Minibinder against a bacterial histidine kinase: trial notes

The target was a histidine kinase from Bacteria, one of the enzymes bacteria use to sense and relay signals; the chain shown may be one domain of it. The binder was a 68-residue minibinder. Both the structures and the verdicts on binding were computed, with nothing measured at the bench.

Target sequence: MKSITRLRRFSVSRICCWKIPKCRCRRGKICRSSCSVQDLLSFARQRPVQREPVQVNGVLRQTIKLRSYDFASHGVEVVEDFEETLTAALGDSQQLQQVFLNILNNAYDAVQEAGQRGRIRIHTRRQAEMIEVAISDNGTGIIDPQRIFDPFYTTKQAGKGTGLGLSICYGIVRAHGGEIQCWNNEAGAGSTFVVRIPVATEAALAAAATKEARP

Starting binder sequence: PEYRTYRYVYEDVDLSEDQQDMLALMHYFQIRRQNPDYEIGPDDVIVDIYLVDGNLNIEIEARLRKKQ

Predicted complex (target, then binder):
């Protein structure tokens, strides 16, 4: 017999009550209204970026593990194609995990909608002074890849597989000094998202170590 | 269909409360975007965090109602 202990149960609206600066609950009153989409997005964008050496392959493996049971249960195959001796990126491993998880979930939804055997390939490499992560799926693809990261575009029913979560990913990646792109694969073979994050240089690591030593 | 349901299960995970909250927010934004013909607010996405034999599990569920 399994032992089950509930720790927390809440709606998403409760996240904003104590963590969003503009929420009325922070002024000592019980909040009776849901936070707006913009309030939730502002909360996500305000989180400070920790600047540490990040082993991107490790972050990706943990991200895949978070979804592995559900993916296997629904017949989705994940193929890892990682550069074995990948140089560390400079950033916040928790925030990068959030980016990769959102992209991975987007790819999952796309392959499930397509109704064929789902496959997601994750490729890593160093390209110049950037660590590049490509997440490709064999799902339905993207109607307008050039606009999916625009929060105003995504609030206007612009297409499938896009959303405000991708706008948050864009903000996180930009805060890391990186870039994020997507396109449709050839011949209707799904889509690819690429995240690029700067390599952890010796100067950047030295600057981060000095900051970490502060009292 | 009049209703649409989403369920995501994360078994035996090691996520802080901040990571759990951000995961739930990301799911809310994704579900909202994917379902323009359905009503969904932050109150419609329920997060259940529990231990199974000492291992942390997270379940996120949403039930959406089609717009009139």
């Amino acid at each position: 017999m399994k032992s089950i202990t509930r720790l927390r149960r809440f709606s998403v609206s409760r996240i904003c009550c104590w963590k969003i600066p503009k929420c009325r609950c922070r002024r000592g009153k019980i909040c009776r209204s849901s936070c707006s989409v913009q309030d939730l997005l502002s909360f996500a964008r305000q989180r400070p970026v920790q600047r540490e050496p990040v082993q991107v392959n490790g972050v990706l493996r943990q991200t895949i593990k978070l979804r592995s049971y559900d993916f296997a249960s629904h017949g989705v195959e994940v193929v890892e194609d990682f550069e074995e001796t990948l140089t560390a990126a400079l950033g916040d491993s928790q925030q990068l995990q959030q980016v990769f998880l959102n992209i991975l979930n987007n790819a999952y939804d796309a392959v499930q909608e397509a109704g064929q055997r789902g496959r997601i390939r994750i490729h890593t490499r160093r390209q110049a002074e950037m660590i590049e992560v490509a997440i490709s799926d064999n799902g339905t693809g993207i109607i307008d890849p050039q606009r999916i990261f625009d929060p105003f575009y995504t609030t206007k029913q612009a297409g499938k597989g896009t959303g405000l979560g991708l706008s948050i990913c864009y903000g996180i990646v930009r805060a890391h000094g990186g870039e994020i792109q997507c396109w449709n694969n050839e011949a209707g073979a799904g889509s690819t998202f690429v995240v690029r994050i700067p390599v952890a240089t010796e100067a950047a690591l030295a600057a981060a170590a000095t900051k970490e030593a502060r009292p | 269909p009049e209703y649409r349901t989403y369920r995501y299960v994360y078994e035996d995970v090691d996520l802080s409360e901040d990571q759990q909250d951000m995961l739930a927010l990301m799911h809310y934004f994704q579900i909202r975007r994917q379902n323009p013909d359905y009503e969904i607010g932050p109150d419609d996405v329920i997060v259940d965090i529990y231990l199974v034999d000492g291992n942390l599990n997270i379940e996120i569920e949403a039930r959406l109602r089609k717009k009139q």

The modelled site had three parts. The target's N-terminal strand (I4 to S11) paired with the binder's second strand, V45 to L51, largely through backbone hydrogen bonds. Beside it, target residues V12, I15, V37, L40 and F43 formed a greasy surface under the binder's first helix, where M22, L25, Y28 and F29 sat. Around these lay charged and polar groups: R8 and K19 near the binder's E17, D18 and D21, and N105, N106 and D109 near its H27 and Q34. The binder's first strand, including Y10 and E11, lay against the target's L66 and Y69. Each trial below was compared with the working design, the best found up to that point.

1. Trial 1 was H27K, on the first helix. The predicted effect on binding, judged against the working design, was a reduction, and the change was dropped. H27 had only grazed the target's N105, and K27 could not be placed reliably. The contacts don't explain the result.

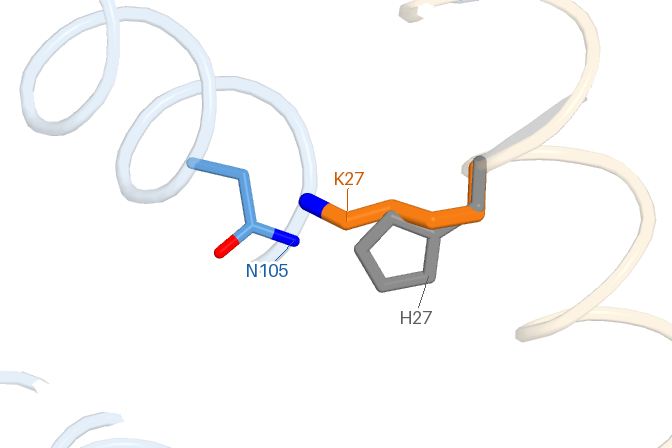
H27K beside the target's N105, with the variant laid onto the earlier pose; old side chain gray, new one orange, target residues blue. Dashes in these pictures mark polar contacts in a single prediction; the text goes by what most predictions agree on, which may be fewer bonds.

2. Trial 2 was Q34K, further along the same helix. The change was predicted not to alter the binder's affinity for the target, and it was not kept. Q34 had hydrogen-bonded to the target's D109; K34 made salt bridges with D109 and E113. Elsewhere, D21 lost its salt bridge with R8 and M22 its packing on F43, which may have offset the new charge pairs.

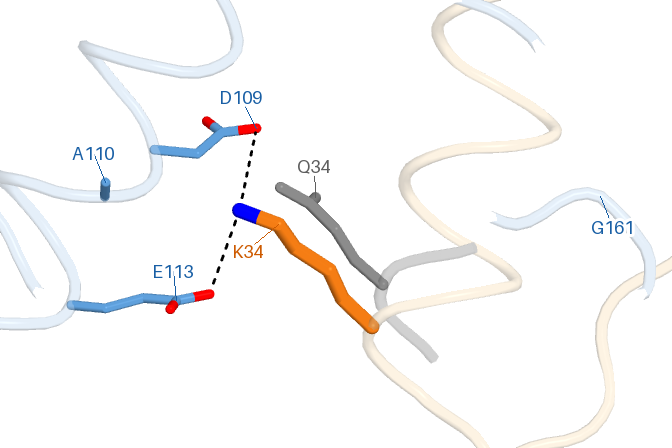
Q34K near the target's D109 and E113.

3. Trial 3 paired E17K with R33W, both on the first helix. With these changes, the target was predicted to be held more weakly, so the working design stood. E17 had rested against the target's R8, and R33 against T162; neither new side chain had a dependable position. Lysine facing R8 would probably set like charges together, but the two changes were not separated.

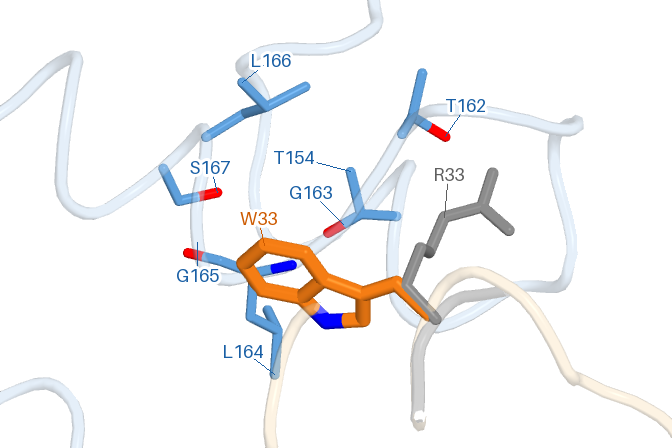
R33W near the target's T162 and L164, with the variant laid onto the earlier pose.

4. Trial 4 combined E11D, on the first strand, with D21N, on the first helix. Predicted binding was weaker, and neither change was kept. E11 had packed against the target's Y69, while D21 had formed salt bridges with R8 and K19. Both replacements were placed without confidence. Asparagine has no charge to offer R8 and K19, a likely cost, though the shorter D11 may also have contributed.

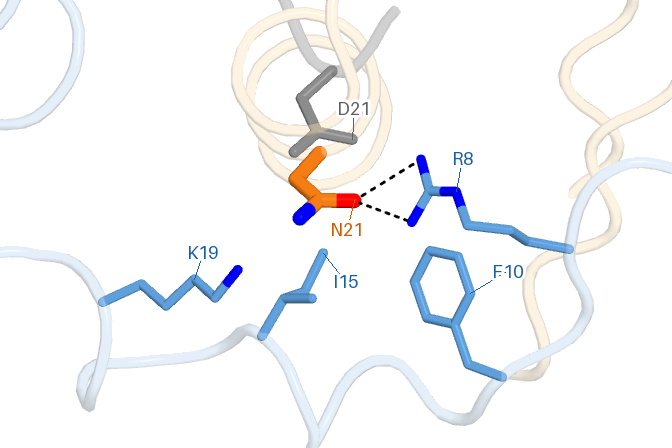
D21N near the target's R8, I15 and K19.

5. Trial 5 was E11K alone. The binder bearing it was predicted to outperform the working design by a wide margin, and it became the new working design. K11 still packed on the target's Y69, as E11 had. The visible gain was at Y8, which now packed on Y108 and D109 and hydrogen-bonded to D109. Those contacts may account for the improvement, though they don't show why lysine brought them about.

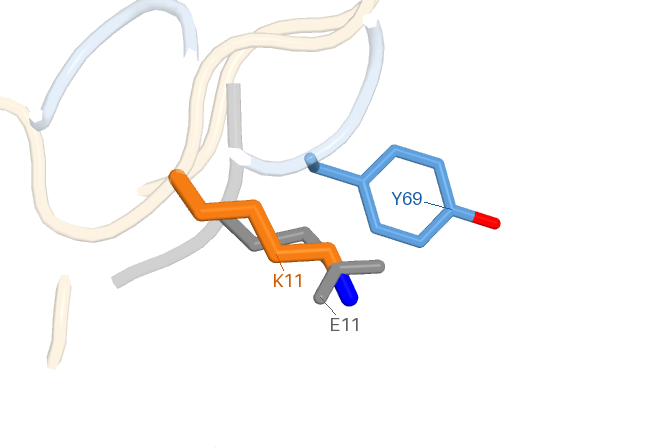
E11K against the target's Y69.

6. Trial 6 joined M22Q and F29M, both on the first helix. Their predicted effect on binding was a large reduction, and the working design was unchanged. M22 had packed on the target's F43, A44 and Q98, whereas Q22 only skimmed that area. M29 kept greasy contacts with V37, L40, L41 and L164. Y8 lost its contacts with Y108 and D109. Polar glutamine was probably a poor match for F43, but the pair cannot be untangled.

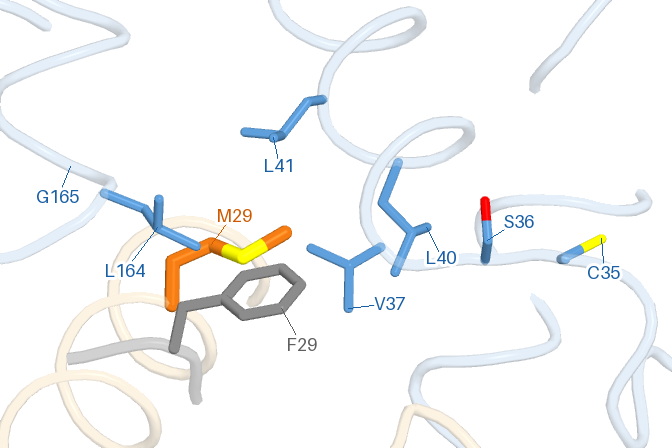
F29M among the target's V37, L40, L41 and L164.

7. Trial 7 joined K11R, on the first strand, with Q30I, on the first helix. Together they were predicted to decrease the binder's affinity for the target sharply, and they were dropped. K11 had packed on Y69, and Q30 had lightly touched N105, N106, D109 and G163. Neither replacement settled into a reliable position. Isoleucine cannot hydrogen-bond through its side chain, a plausible handicap beside such polar neighbors; K11R's share is unknown.

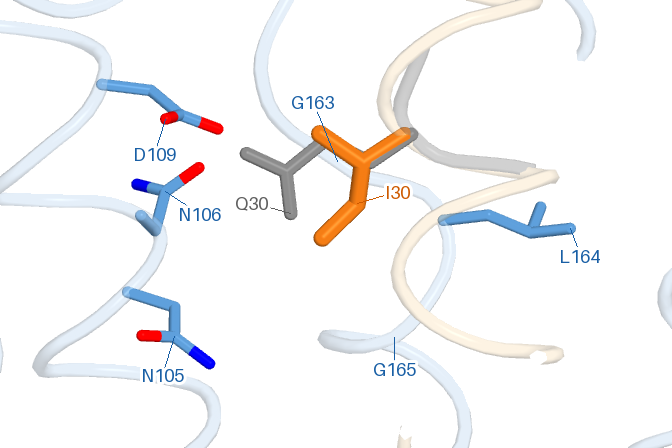
Q30I near the target's N105, N106 and D109, with the variant laid onto the earlier pose.

8. Trial 8 paired D21Y, on the first helix, with D37Q, in the loop after it. With both in place, the target was predicted to be held more tightly, and they were carried forward. D21 had packed on I15 and salt-bridged K19. Y21 gave up that salt bridge but hydrogen-bonded to R8 and packed across R8, F10, I15, W18, K19 and F43. E17 also gained a salt bridge with R8. Position 37 had no steady contact before or after, so the broad aromatic ring is the likelier source of the gain.

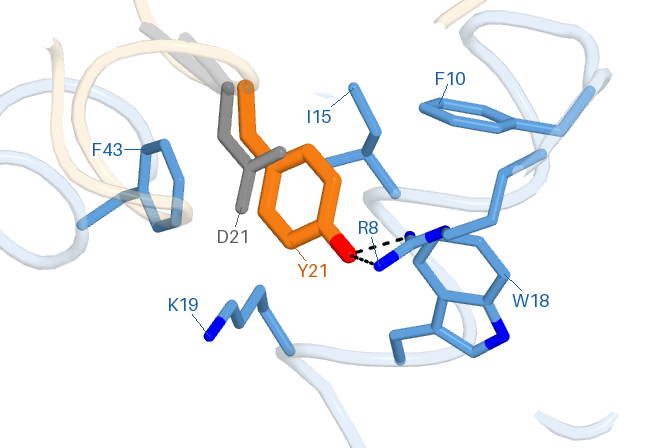
D21Y near the target's R8, F10, I15, W18, K19 and F43.

9. Trial 9 paired L23T with R33G, both on the first helix. Predicted binding was stronger, and both changes joined the working design. T23 kept the packing on the target's L101 that L23 had made and added a hydrogen bond to Q98. R33 had hydrogen-bonded to N106 and packed on T162; G33 merely brushed G161 and T162. The new bond at T23 may have helped, but the changes were not tested apart.

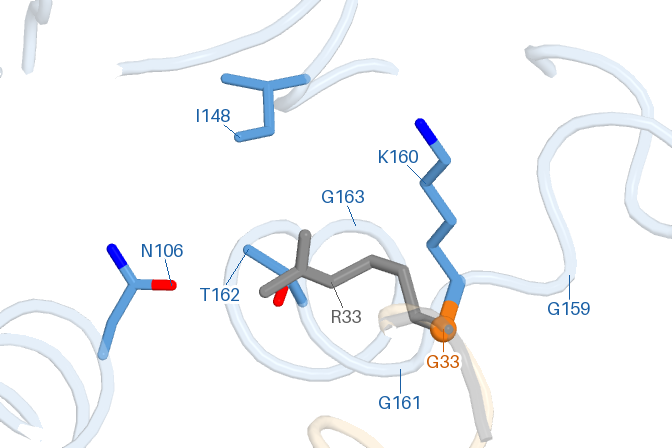
R33G near the target's N106, G161 and T162.

10. Trial 10 paired F29Q, on the first helix, with V45M, on the second strand. The binder bearing them was predicted to fall far short of the working design, and they were not kept. F29 had packed on the target's L40, L41, L164 and G165, which Q29 hardly engaged. M45 retained V45's backbone pairing and packing with V12. Y8 again lost Y108 and D109. Putting a polar side chain among leucines was probably the main cost.

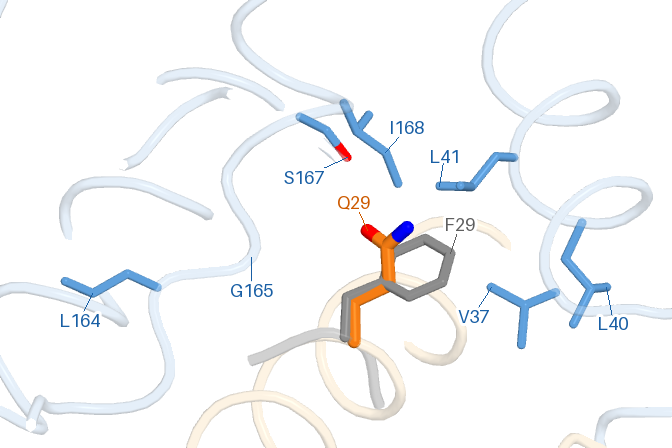
F29Q near the target's L40, L41, L164 and G165.

11. Trial 11 was G33L alone. Its predicted effect on binding was a large reduction, so G33 stayed. The glycine had lightly touched G161 and T162; the leucine had no trustworthy position. Leucine's greasy bulk probably suited this spot poorly, since it cannot hydrogen-bond to N106 as R33 once had.

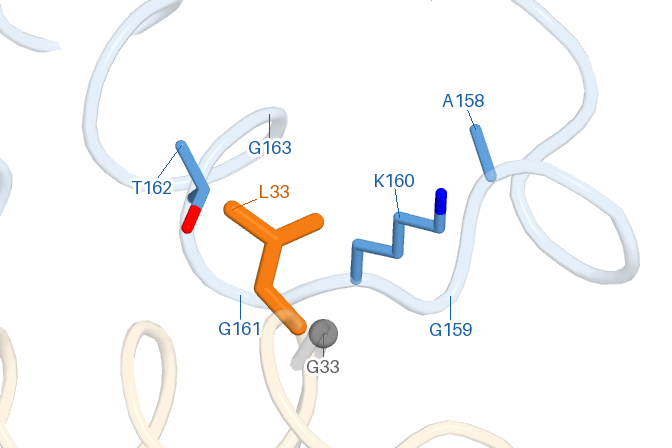
G33L near the target's G161 and T162, with the variant laid onto the earlier pose.

12. Trial 12 joined L25E and F29W on the first helix. They were predicted to decrease the binder's affinity for the target greatly, and were dropped. L25 had packed on V12, I15, L40 and F43, and F29 on L40, L41, L164 and G165. Neither new side chain was placed with confidence. A negative charge among the greasy neighbors of L25 was a likely problem, though F29W may have added to it.

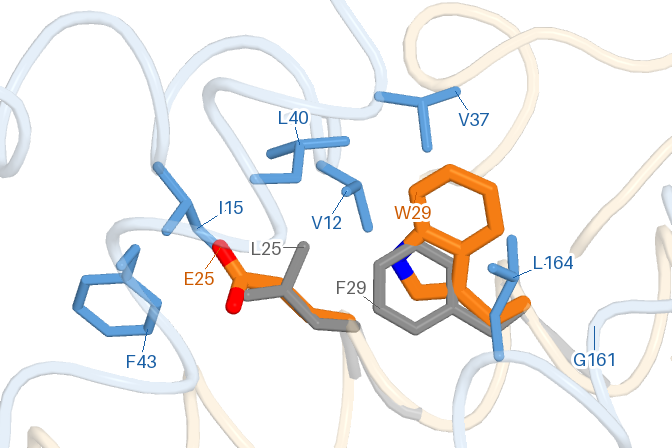
L25E and F29W near the target's V12, I15, L40, F43 and L164, with the variant laid onto the earlier pose.

13. Trial 13 was Y8W, on the first strand. With tryptophan there, the target was predicted to be held more weakly, and the change was not kept. Y8 had packed on Y108 and D109 and hydrogen-bonded to D109. W8 made only slight contact with R67, D70 and D109, and Q34 lost its own contacts with D109. The missing hydrogen bond from position 8 probably mattered.

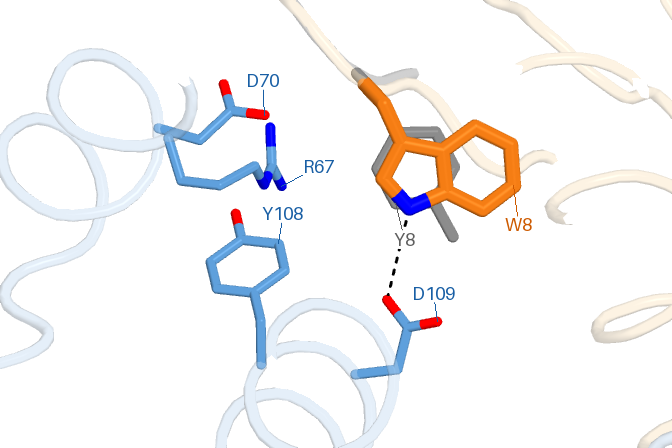
Y8W near the target's R67, D70, Y108 and D109.

14. Trial 14 joined M22R and R32F on the first helix. Predicted binding was much weaker, and the working design stayed as it was. R22 hydrogen-bonded to Q46 and to the backbone of F43, while F32 packed on G165 instead of V37. The whole pose shifted, and Y8 lost Y108 and D109. That loss may have outweighed the new bonds, but neither change can be blamed alone.

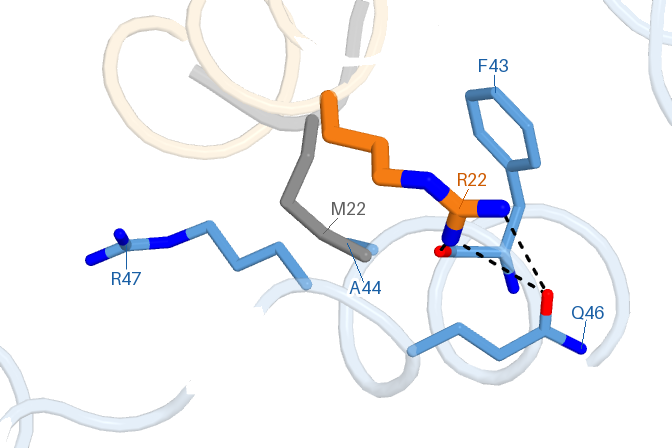
M22R near the target's F43, A44 and Q46, with the old binder laid onto the new pose.

15. Trial 15 was L25I. The binder bearing it was predicted to perform like the working design, and leucine was retained. I25 kept the packing on I15, L40 and F43 and lost only V12. The two side chains are similar in size and greasiness, which probably explains the small difference.

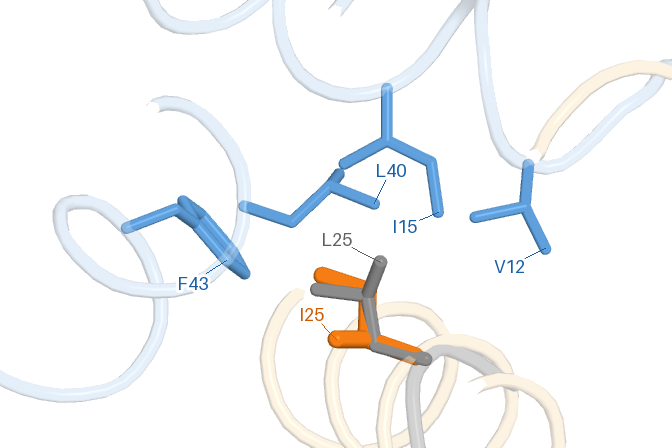
L25I near the target's V12, I15, L40 and F43.

16. Trial 16 paired Q30A with R32L on the first helix. The predicted effect on binding was a large reduction, and neither change was kept. Q30 had packed on N106 and hydrogen-bonded to D109; A30 had no steady contact. L32 left V37 and just grazed T162, and Y8 lost Y108 and D109. Alanine cannot replace glutamine's side-chain hydrogen bond, a likely part of the cost.

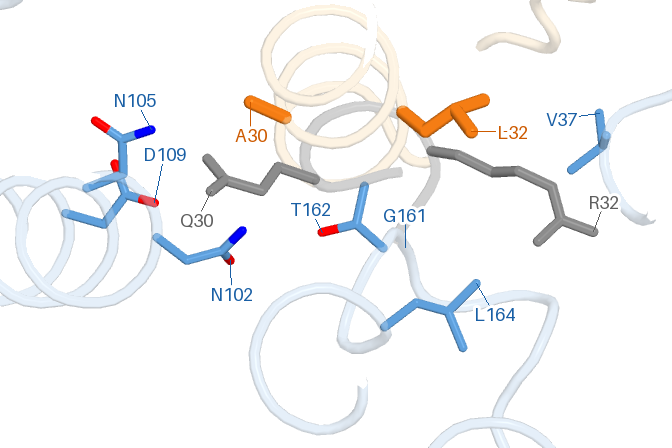
Q30A and R32L near the target's V37, D109 and T162.

The best design overall was the one from trial 9, carrying E11K, D21Y, D37Q, L23T and R33G. It was predicted to bind far better than the starting design.

Final binder sequence: PEYRTYRYVYKDVDLSEDQQYMTALMHYFQIRGQNPQYEIGPDDVIVDIYLVDGNLNIEIEARLRKKQ

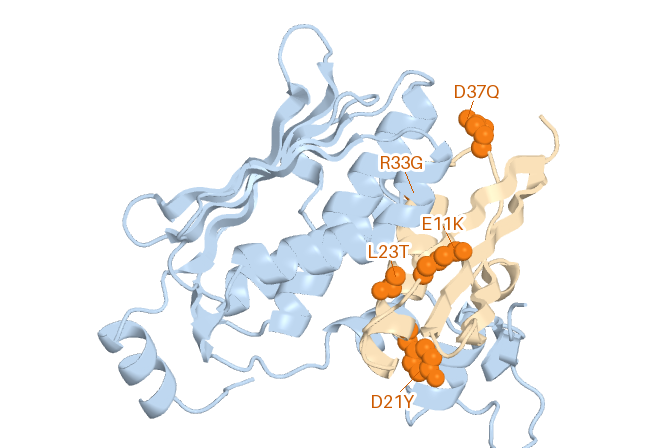
The whole final complex, with the target pale blue, the binder pale orange and the changed side chains as orange spheres.

What this target wants from a binder

The predictions favor a greasy helix face over V12, I15, L40, F43 and L164. Position 25 accepted leucine or isoleucine, while glutamate there failed alongside another change. Phenylalanine remained the best choice at 29, and methionine at 22, though their replacements were only tried in pairs. Position 21 favored a tyrosine spread over R8, I15 and F43, with E17 nearby as a negative partner for R8.

At the polar edge, the predictions favor tyrosine at 8, reaching Y108 and D109, and glutamine at 30, also bonded to D109. Position 34 tolerated glutamine or lysine. Lysine at 11 clearly beat glutamate; arginine there was tried only with Q30I. Glycine at 33 was favored over leucine. The second strand's backbone pairing with T5 to V12 is worth preserving. The changes to avoid are polar or charged side chains facing the greasy patch, greasy ones beside N105, N106 and D109, and anything that costs Y8 its contacts.